# Heavy-chain and light-chain substitutions in an antibody against a staphylococcal GRAM domain-containing protein

The surface covered by this antibody Fv, on a GRAM domain-containing protein from Staphylococcus, was a patch of strands and loops presenting aromatic, aliphatic and charged side chains. Every structure and outcome described here was predicted, and none came from a binding experiment.

Target sequence: MNIDFNNPVFVIQATLKYSLSQSIAGDLILLSDRIYFKTSDGAKLPKFENEFLFSDIKNIKMGLALTCYRIVVMDKDGETWIFNSINRKRGKQFIELYNEIQ

Starting design: VH: QVQLVQSGAEVKKPGASVKVSCKASGYTFTNYDINWMRQAPGQGLEWMGWIMPIFGTSKYADKFQGRVTFTLDTSISTAYMELSRLRSDDTAVYYCARPRNNFSALGYWGQGTLVTVSS VL: DVVMTQSPLSLPVTLGQPASISCRSSQSLEDDFGINHLHWYLQKPGQSPQLLIYKASFRASGVPDRFSGSGSGTDFTLKISRVEAEDVGVYYCMQSFTEVPTFGQGTKLEIK

Predicted complex (target, then binder):
């Protein structure tokens, strides 16, 4: 199945926690059957991309951590993916739309 | 699938340097860090550090700071570990490993490279 | 650095009997999501380490169900319900909670 990045369900800016000390600014993209993350176009860093098929997601949660909102995607293998710097209203809408589609 | 293939065994004299390669395949090289460990004969595993291909940044265990350097050639999906000013107690099997996810369990290991340092 | 302490360091076991290995850490390995960043490896003679258990209790692909992990915080256990000859080797725990992963000293399992 070809992914249509031209017609996403919803897109928010997010900062992926890449490692304990490094993060990647990019877009968290809601599609019809998956969530996708990619580095912002024009970023200095090498491109980074990852996808989470809905069938591989155990749960997804939004919450406040210390000083910022974040979205946490947990896959069925117990791995966690942390997306920081989430705008509260847009993040809430992202989660609501995810829950409607899945 | 994910594979890490290391360069062959080396014999070195004290004071020399060694450079071990770790060629990755089966995944997007820049998505995951590469960890380096060593294991002296009859001893346990010792973490030497990691390198993040996407950032080109490294962290070294304090014991090796100033003697070890991690480098990359992203065009051939290869990581390198160079250890300088070798001593006899640097004789060990050296491993590269990739985590299942960054800063998680080391799920994929190279086959190991024996480096022997003797006069 | 987080200190990882295994016991016992030597574990002679009769074939078919259970075995248990303890791993303790100098600080909690449990994150804000309740996930314990403690992993177990087996290094068979002459081989690279292989992942057995990740995040305290998840079996890696291809690992027989006679292996199980448990524990949380600072105290973790690997159990083998019925030891087989192929289980011989050195078992290591490792923490990935910090930027500096650290290993336990190893537990050598042998058949007596």
């Amino acid at each position: 199945m070809n992914i249509d990045f031209n017609n996403p369900v919803f897109v928010i800016q997010a900062t992926l926690k890449y490692s304990l000390s490094q993060s990647i600014a990019g877009d968290l993209i809601l599609l019809s059957d998956r969530i996708y993350f990619k580095t912002s176009d024009g970023a200095k860093l090498p491109k980074f991309e990852n996808e989470f098929l809905f069938s591989d997601i155990k749960n997804i949660k939004m919450g406040l951590a210390l000083t910022c909102y974040r979205i946490v995607v947990m896959d069925k293998d117990g791995e966690t993916w942390i997306f920081n710097s989430i705008n509260r209203k847009r993040g809430k809408q992202f989660i609501e739309l995810y829950n409607e589609i899945q | 699938q994910v594979q890490l293939v290391q360069s062959g065994a080396e014999v070195k004299k004290p004071g020399a340097s060694v450079k071990v390669s770790c060629k990755a395949s089966g995944y997007t090289f820049t998505n995951y860090d590469i960890n380096w460990m060593r294991q002296a004969p009859g001893q346990g595993l010792e973490w030497m550090g990691w390198i993040m291909p996407i950032f080109g940044t490294s962290k070294y265990a304090d014991k090796f700071q100033g003697r070890v350097t991690f480098t990359l050639d992203t065009s051939i999906s290869t990581a390198y570990m160079e250890l300088s000013r070798l001593r006899s107690d640097d004789t060990a099997v050296y491993y590269c490993a990739r985590p299942r996810n960054n800063f998680s369990a080391l799920g994929y290991w190279g086959q190991g490279t024996l480096v022997t340092v003797s006069s | 650095d987080v200190v990882m302490t295994q016991s016992p360091l030597s574990l002679p076991v009769t074939l078919g009997q259970p075995a248990s290995i303890s791993c303790r850490s100098s600080q909690s390995l449990e994150d804000d999501f309740g996930i314990n960043h403690l992993h177990w490896y087996l290094q068979k003679p002459g081989q690279s380490p292989q992942l057995l258990i990740y995040k305290a209790s998840f079996r890696a692909s291809g690992v027989p169900d006679r292996f199980s992990g448990s524990g949380s915080g600072t105290d973790f256990t690997l159990k083998i319900s019925r030891v087989e000859a192929e289980d011989v080797g050195v078992y290591y725990c490792m923490q990935s909670f910090t930027e500096v992963p650290t290993f336990g000293q190893g537990t050598k399992l042998e058949i007596k």

Numbering is sequential along each chain. Antibody residues are marked heavy-chain or light-chain, and unmarked residues belong to the target. Each mutant was compared with the baseline, the best design up to that point.

## Heavy-chain Phe55Leu

With heavy-chain Phe55Leu, the antibody was predicted to grip the target less well. The CDR-H2 phenylalanine had rested against Tyr18, Gln22, Ile24 and Leu45, whereas leucine reached only Gln22. New backbone hydrogen bonds elsewhere apparently did not compensate in this background, and the starting design remained the baseline.

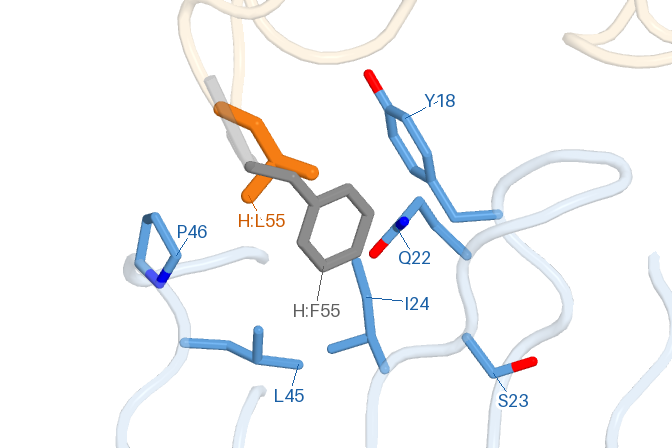
Heavy-chain Phe55Leu near Tyr18, Gln22, Ile24 and Leu45, with the old side chain gray, the new one orange and target residues blue. Throughout, dashed lines are the polar contacts of just the one model drawn; the text counts only contacts that most of the models share.

## Light-chain Thr98Ile

For light-chain Thr98Ile, the computed call was weaker binding. Both side chains only grazed Leu20 from CDR-L3, so the extra hydrophobic bulk gained no packing. Heavy-chain Ile54 lost touch with Ile24, but the local contacts did not explain the decline.

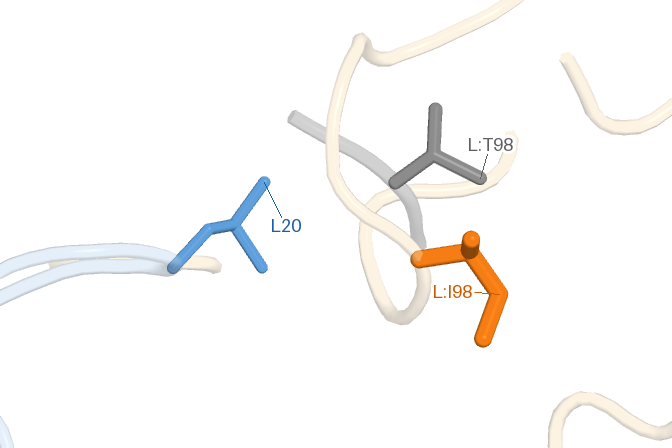
Light-chain Thr98Ile beside Leu20.

## Heavy-chain Phe103Met/light-chain Phe33Leu

In the modelled complex, heavy-chain Phe103Met/light-chain Phe33Leu was a strongly affinity-enhancing change. In CDR-H3, phenylalanine had contacted only Ser19, while methionine lay against Lys17, Ser19 and Leu20, perhaps because a flexible chain followed the surface better. In CDR-L1, leucine retained the ring's contacts with Arg70, Val72 and Ile82.

Nearby, light-chain Asp32 gained a salt bridge to Arg70 and light-chain Ile35 met Thr80. Neither substitution was tested alone, so the credit belonged to the pair, which entered the baseline.

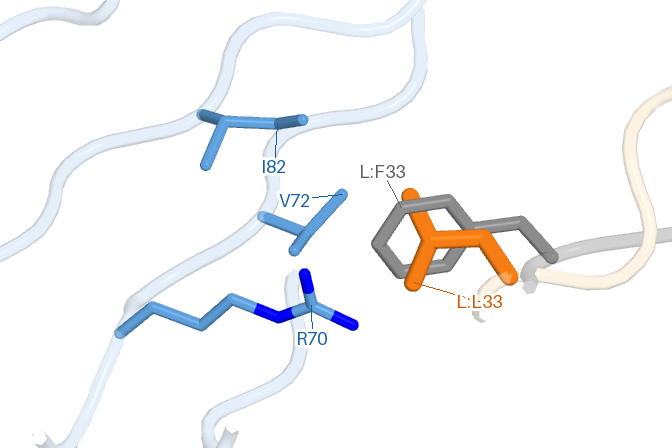
Light-chain Phe33Leu against Arg70, Val72 and Ile82.

## Heavy-chain Asn102Arg

Consider heavy-chain Asn102Arg, which left predicted binding about the same. The CDR-H3 asparagine had leaned on Tyr18 and hydrogen-bonded to its backbone and side chain. Arginine bonded to the Lys17 and Tyr18 backbones and touched both Tyr18 and Trp81. Losses elsewhere, including the contact of heavy-chain Met103 with Lys17, may have offset that reach. The baseline kept asparagine.

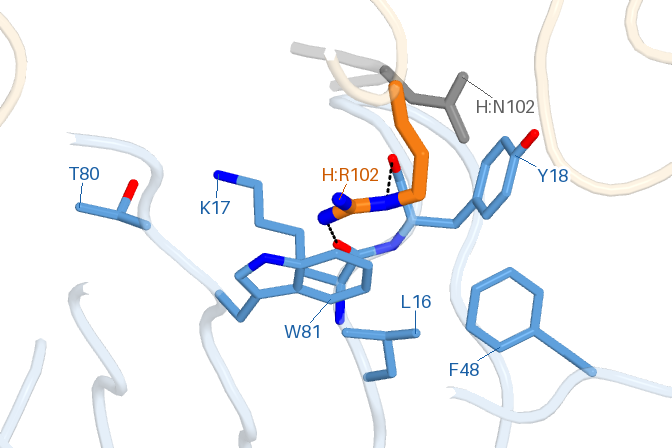
Heavy-chain Asn102Arg near Lys17, Tyr18 and Trp81.

## Light-chain Leu33Asp

Predicted binding under light-chain Leu33Asp was impaired. Aspartate formed a salt bridge with Arg70 but gave up leucine's packing against Arg70, Val72 and Ile82. Light-chain Asp32 meanwhile lost its own bridge to Arg70, so the mutant seemed to sacrifice nonpolar contact merely to relocate a charge pair.

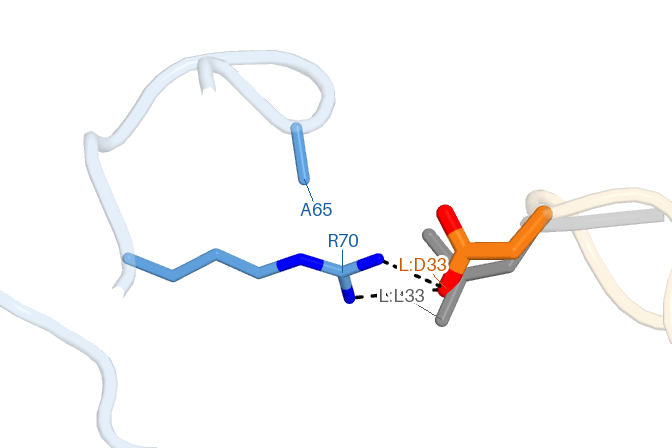
Light-chain Leu33Asp near Ala65 and Arg70, with the old binder laid onto the new pose.

## Heavy-chain Asn102Gly

With heavy-chain Asn102Gly, the modelled grip loosened. Glycine lost asparagine's hydrogen bonds and packing with Tyr18 and scarcely reached Glu79 and Trp81. Removing the side chain probably left space unfilled and made the loop more flexible.

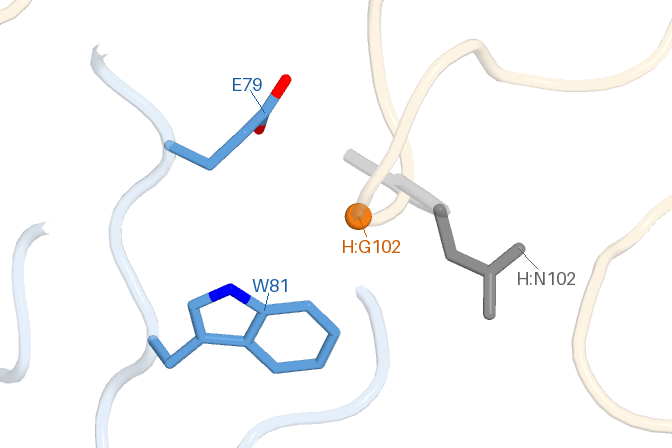
Heavy-chain Asn102Gly near Glu79 and Trp81, with the old binder laid onto the new pose.

## Light-chain Asp32Trp

The prediction for light-chain Asp32Trp was weaker binding than the baseline. Tryptophan lay against Arg70 but could not replace the salt bridge. Light-chain Leu33 also lost contact with Arg70 and Ile82, suggesting that the large ring disturbed its neighbor.

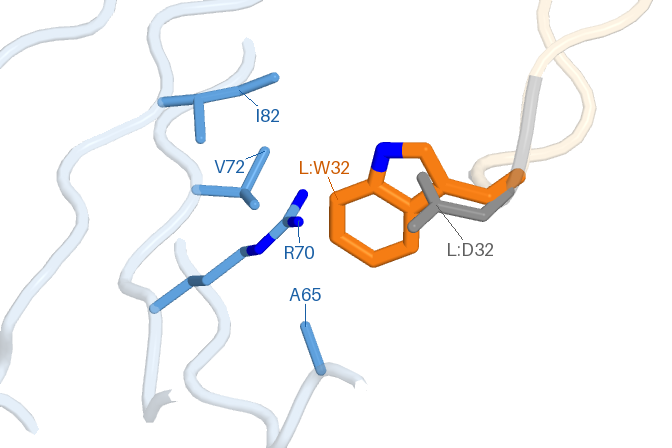
Light-chain Asp32Trp near Arg70, Val72 and Ile82.

## Heavy-chain Ile54Phe/light-chain Ile35Leu

Heavy-chain Ile54Phe/light-chain Ile35Leu was computed to be roughly affinity-neutral. In CDR-H2, phenylalanine kept isoleucine's contacts with Tyr18 and Phe48 and added Ile24, Leu45 and Pro46. In CDR-L1, leucine met Thr80 as isoleucine had. The broader contact brought no evident net benefit, and the pair was not carried forward.

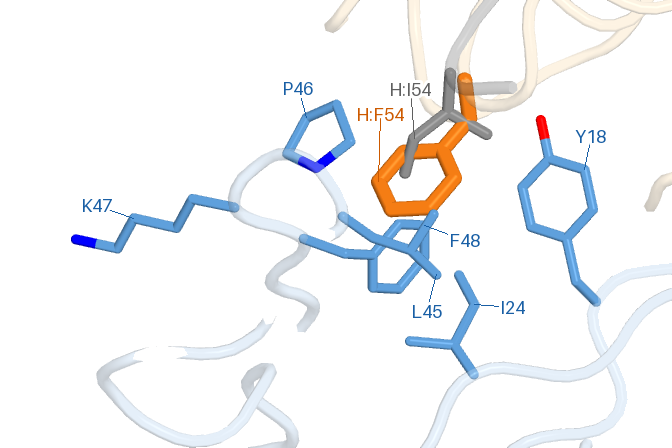
Heavy-chain Ile54Phe among Tyr18, Ile24, Leu45, Pro46 and Phe48.

## Heavy-chain Ile54Tyr/Ser104Arg

Next came heavy-chain Ile54Tyr/Ser104Arg, which hurt predicted binding. Tyrosine reached Ile24, Leu45 and Pro46 and bonded to the Pro46 backbone, but left Tyr18. In CDR-H3, arginine forfeited serine's hydrogen bond to Glu79 and only brushed Ser19. Heavy-chain Asn102 also lost its packing and side-chain bond with Tyr18. Either substitution could have been responsible.

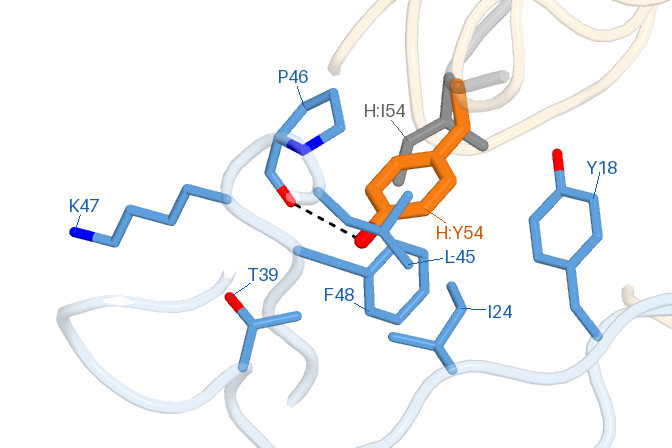
Heavy-chain Ile54Tyr among Tyr18, Ile24, Leu45, Pro46 and Phe48.

## Heavy-chain Arg100Asn

Under heavy-chain Arg100Asn, predicted binding was severely impaired. The CDR-H3 arginine had lain against Glu79 and formed a salt bridge with it, which a short, neutral asparagine cannot do. That loss was a plausible cause, but the mutant could not be placed reliably on the target, so its contacts remained unknown.

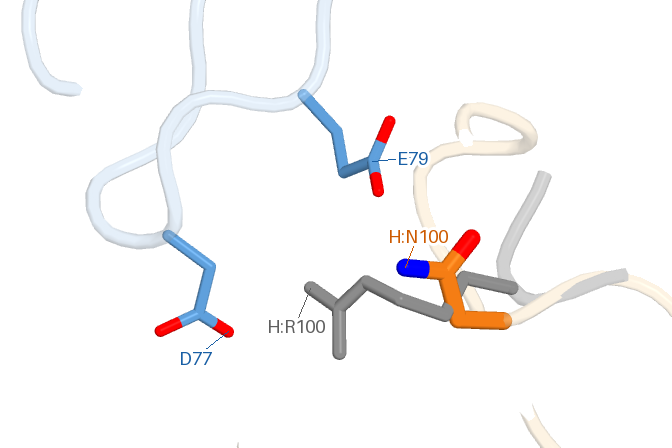
Heavy-chain Arg100Asn near Asp77 and Glu79, with the mutant laid onto the earlier design's pose.

## Heavy-chain Asn102Leu

With heavy-chain Asn102Leu, the antibody was predicted to grip the target better. Leucine surrendered the hydrogen bonds to Tyr18 and settled against both Tyr18 and Trp81, while heavy-chain Met103 gained contact with Tyr18. Arginine had reached the same rings without benefit and glycine had fared worse, so a compact nonpolar side chain seemed to suit this aromatic site. This mutant became the baseline.

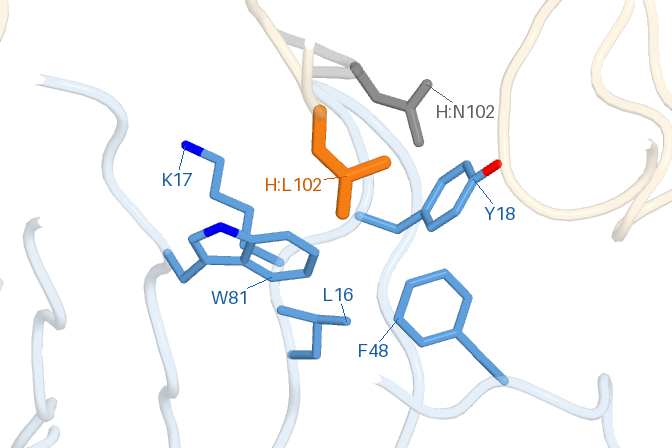
Heavy-chain Asn102Leu near Tyr18, Phe48 and Trp81.

## Heavy-chain Leu102Ser/light-chain Phe58Tyr

For heavy-chain Leu102Ser/light-chain Phe58Tyr, the computed verdict was weakened binding. Serine still touched Tyr18 and bonded to its backbone, but no longer reached Trp81. The CDR-L2 tyrosine covered Asp77 and Gly78 just as phenylalanine had. Losing leucine was thus the likelier cause, although the substitutions were not separated.

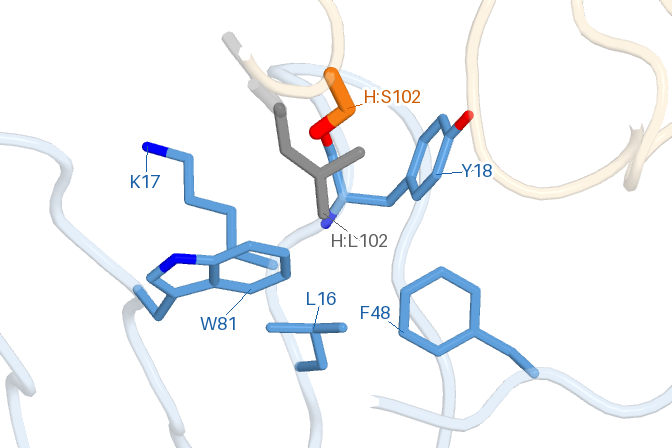
Heavy-chain Leu102Ser near Tyr18 and Trp81.

## Light-chain Leu33Tyr

In the modelled complex, light-chain Leu33Tyr reduced affinity. Tyrosine added a hydrogen bond to Arg70 and stayed against Arg70 and Val72, but lost Ile82, and light-chain Ile35 parted from Thr80. The larger, more polar ring probably fitted this patch less well.

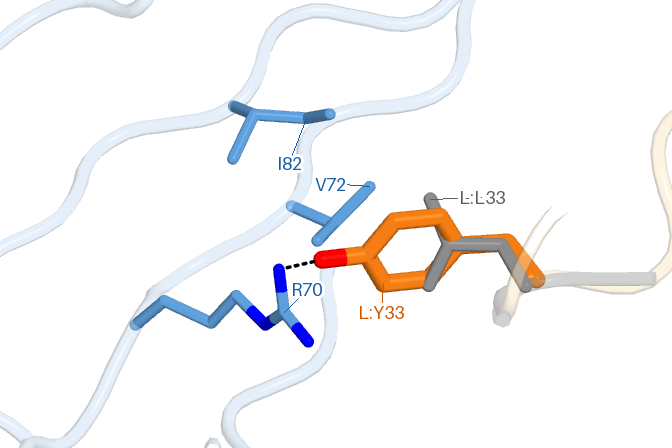
Light-chain Leu33Tyr beside Arg70, Val72 and Ile82.

## Heavy-chain Ile54Leu/light-chain Ile35Val

Take heavy-chain Ile54Leu/light-chain Ile35Val, which made little difference to predicted binding. Leucine preserved the contacts with Tyr18, Pro46 and Phe48, while the shorter valine only skimmed Thr80. These conservative exchanges appeared tolerable together, and the baseline stood.

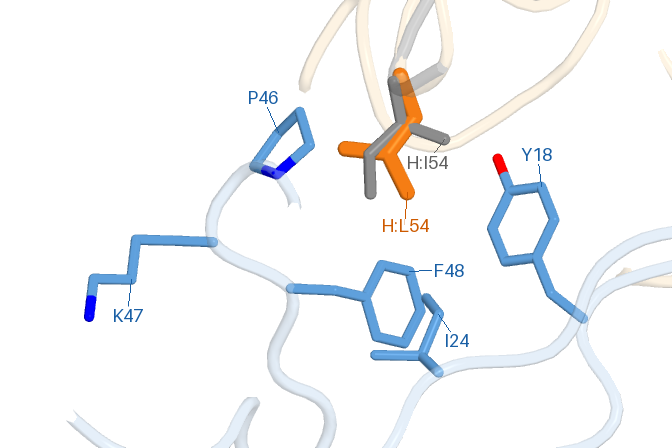
Heavy-chain Ile54Leu beside Tyr18, Pro46 and Phe48.

## Heavy-chain Phe55Asn

Predicted binding under heavy-chain Phe55Asn was preserved. Asparagine traded packing against Tyr18, Gln22 and Ile24 for a hydrogen bond to Gln22, which heavy-chain Thr57 now bonded as well. These bonds may have supplied compensation that leucine could not, though the earlier mutant had a different baseline. Phenylalanine stayed.

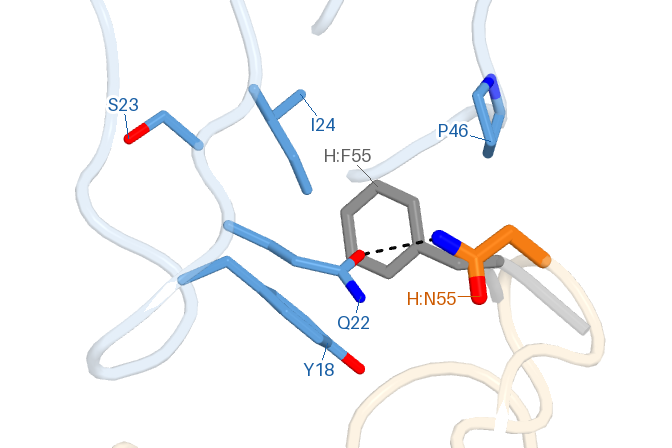
Heavy-chain Phe55Asn near Tyr18, Gln22 and Ile24.

## Light-chain Asp32Thr/Leu33Tyr

With light-chain Asp32Thr/Leu33Tyr, the expected grip was weaker. Threonine lost the Arg70 salt bridge and found no lasting contact. Tyrosine hydrogen-bonded to Arg70 but packed only against Val72. It had already been unfavorable alone, so threonine's share of the decline was uncertain.

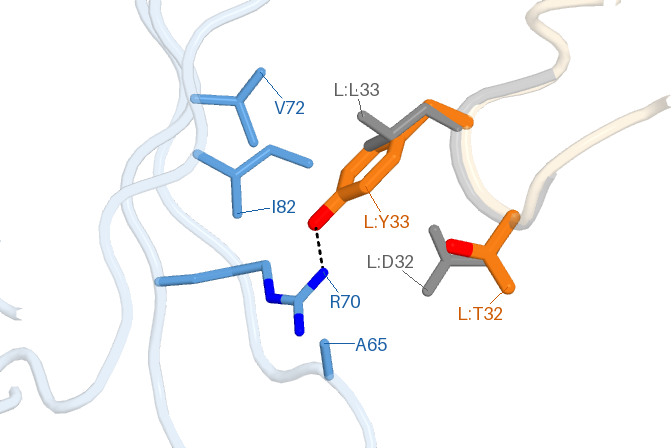
Light-chain Asp32Thr/Leu33Tyr near Arg70, Val72 and Ile82.

## The final design and the target's preferences

The best design carried heavy-chain Asn102Leu/Phe103Met and light-chain Phe33Leu. It was predicted to bind far better than the start, with a confidently modelled interface.

Final design: VH: QVQLVQSGAEVKKPGASVKVSCKASGYTFTNYDINWMRQAPGQGLEWMGWIMPIFGTSKYADKFQGRVTFTLDTSISTAYMELSRLRSDDTAVYYCARPRNLMSALGYWGQGTLVTVSS VL: DVVMTQSPLSLPVTLGQPASISCRSSQSLEDDLGINHLHWYLQKPGQSPQLLIYKASFRASGVPDRFSGSGSGTDFTLKISRVEAEDVGVYYCMQSFTEVPTFGQGTKLEIK

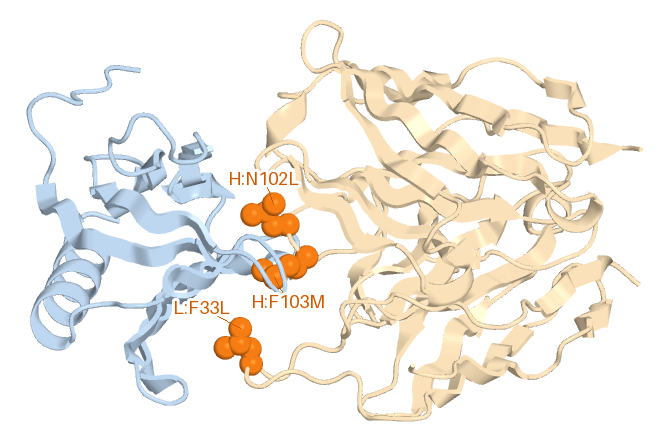
The final complex, with the target pale blue, the binder pale orange and side chains that differ from the start as orange spheres.

The predictions favored nonpolar side chains around the target's aromatic residues: heavy-chain Leu102 against Tyr18 and Trp81, and a hydrophobic residue at heavy-chain position 54 against Tyr18 and Phe48. Heavy-chain position 55 accepted either phenylalanine or a hydrogen-bonding asparagine. Flexible heavy-chain Met103 along Lys17 to Ser19 and aliphatic light-chain Leu33 on Arg70, Val72 and Ile82 were favored as a pair.

They also favored complementary charges, above all heavy-chain Arg100 opposite Glu79, which light-chain Lys55 and heavy-chain Ser104 also engaged, and light-chain Asp32 opposite Arg70. The changes to avoid were removing the charge at heavy-chain position 100 or light-chain position 32, very small residues at heavy-chain position 102, aspartate or tyrosine at light-chain position 33 and, at least in the starting background, heavy-chain Phe55Leu and light-chain Thr98Ile.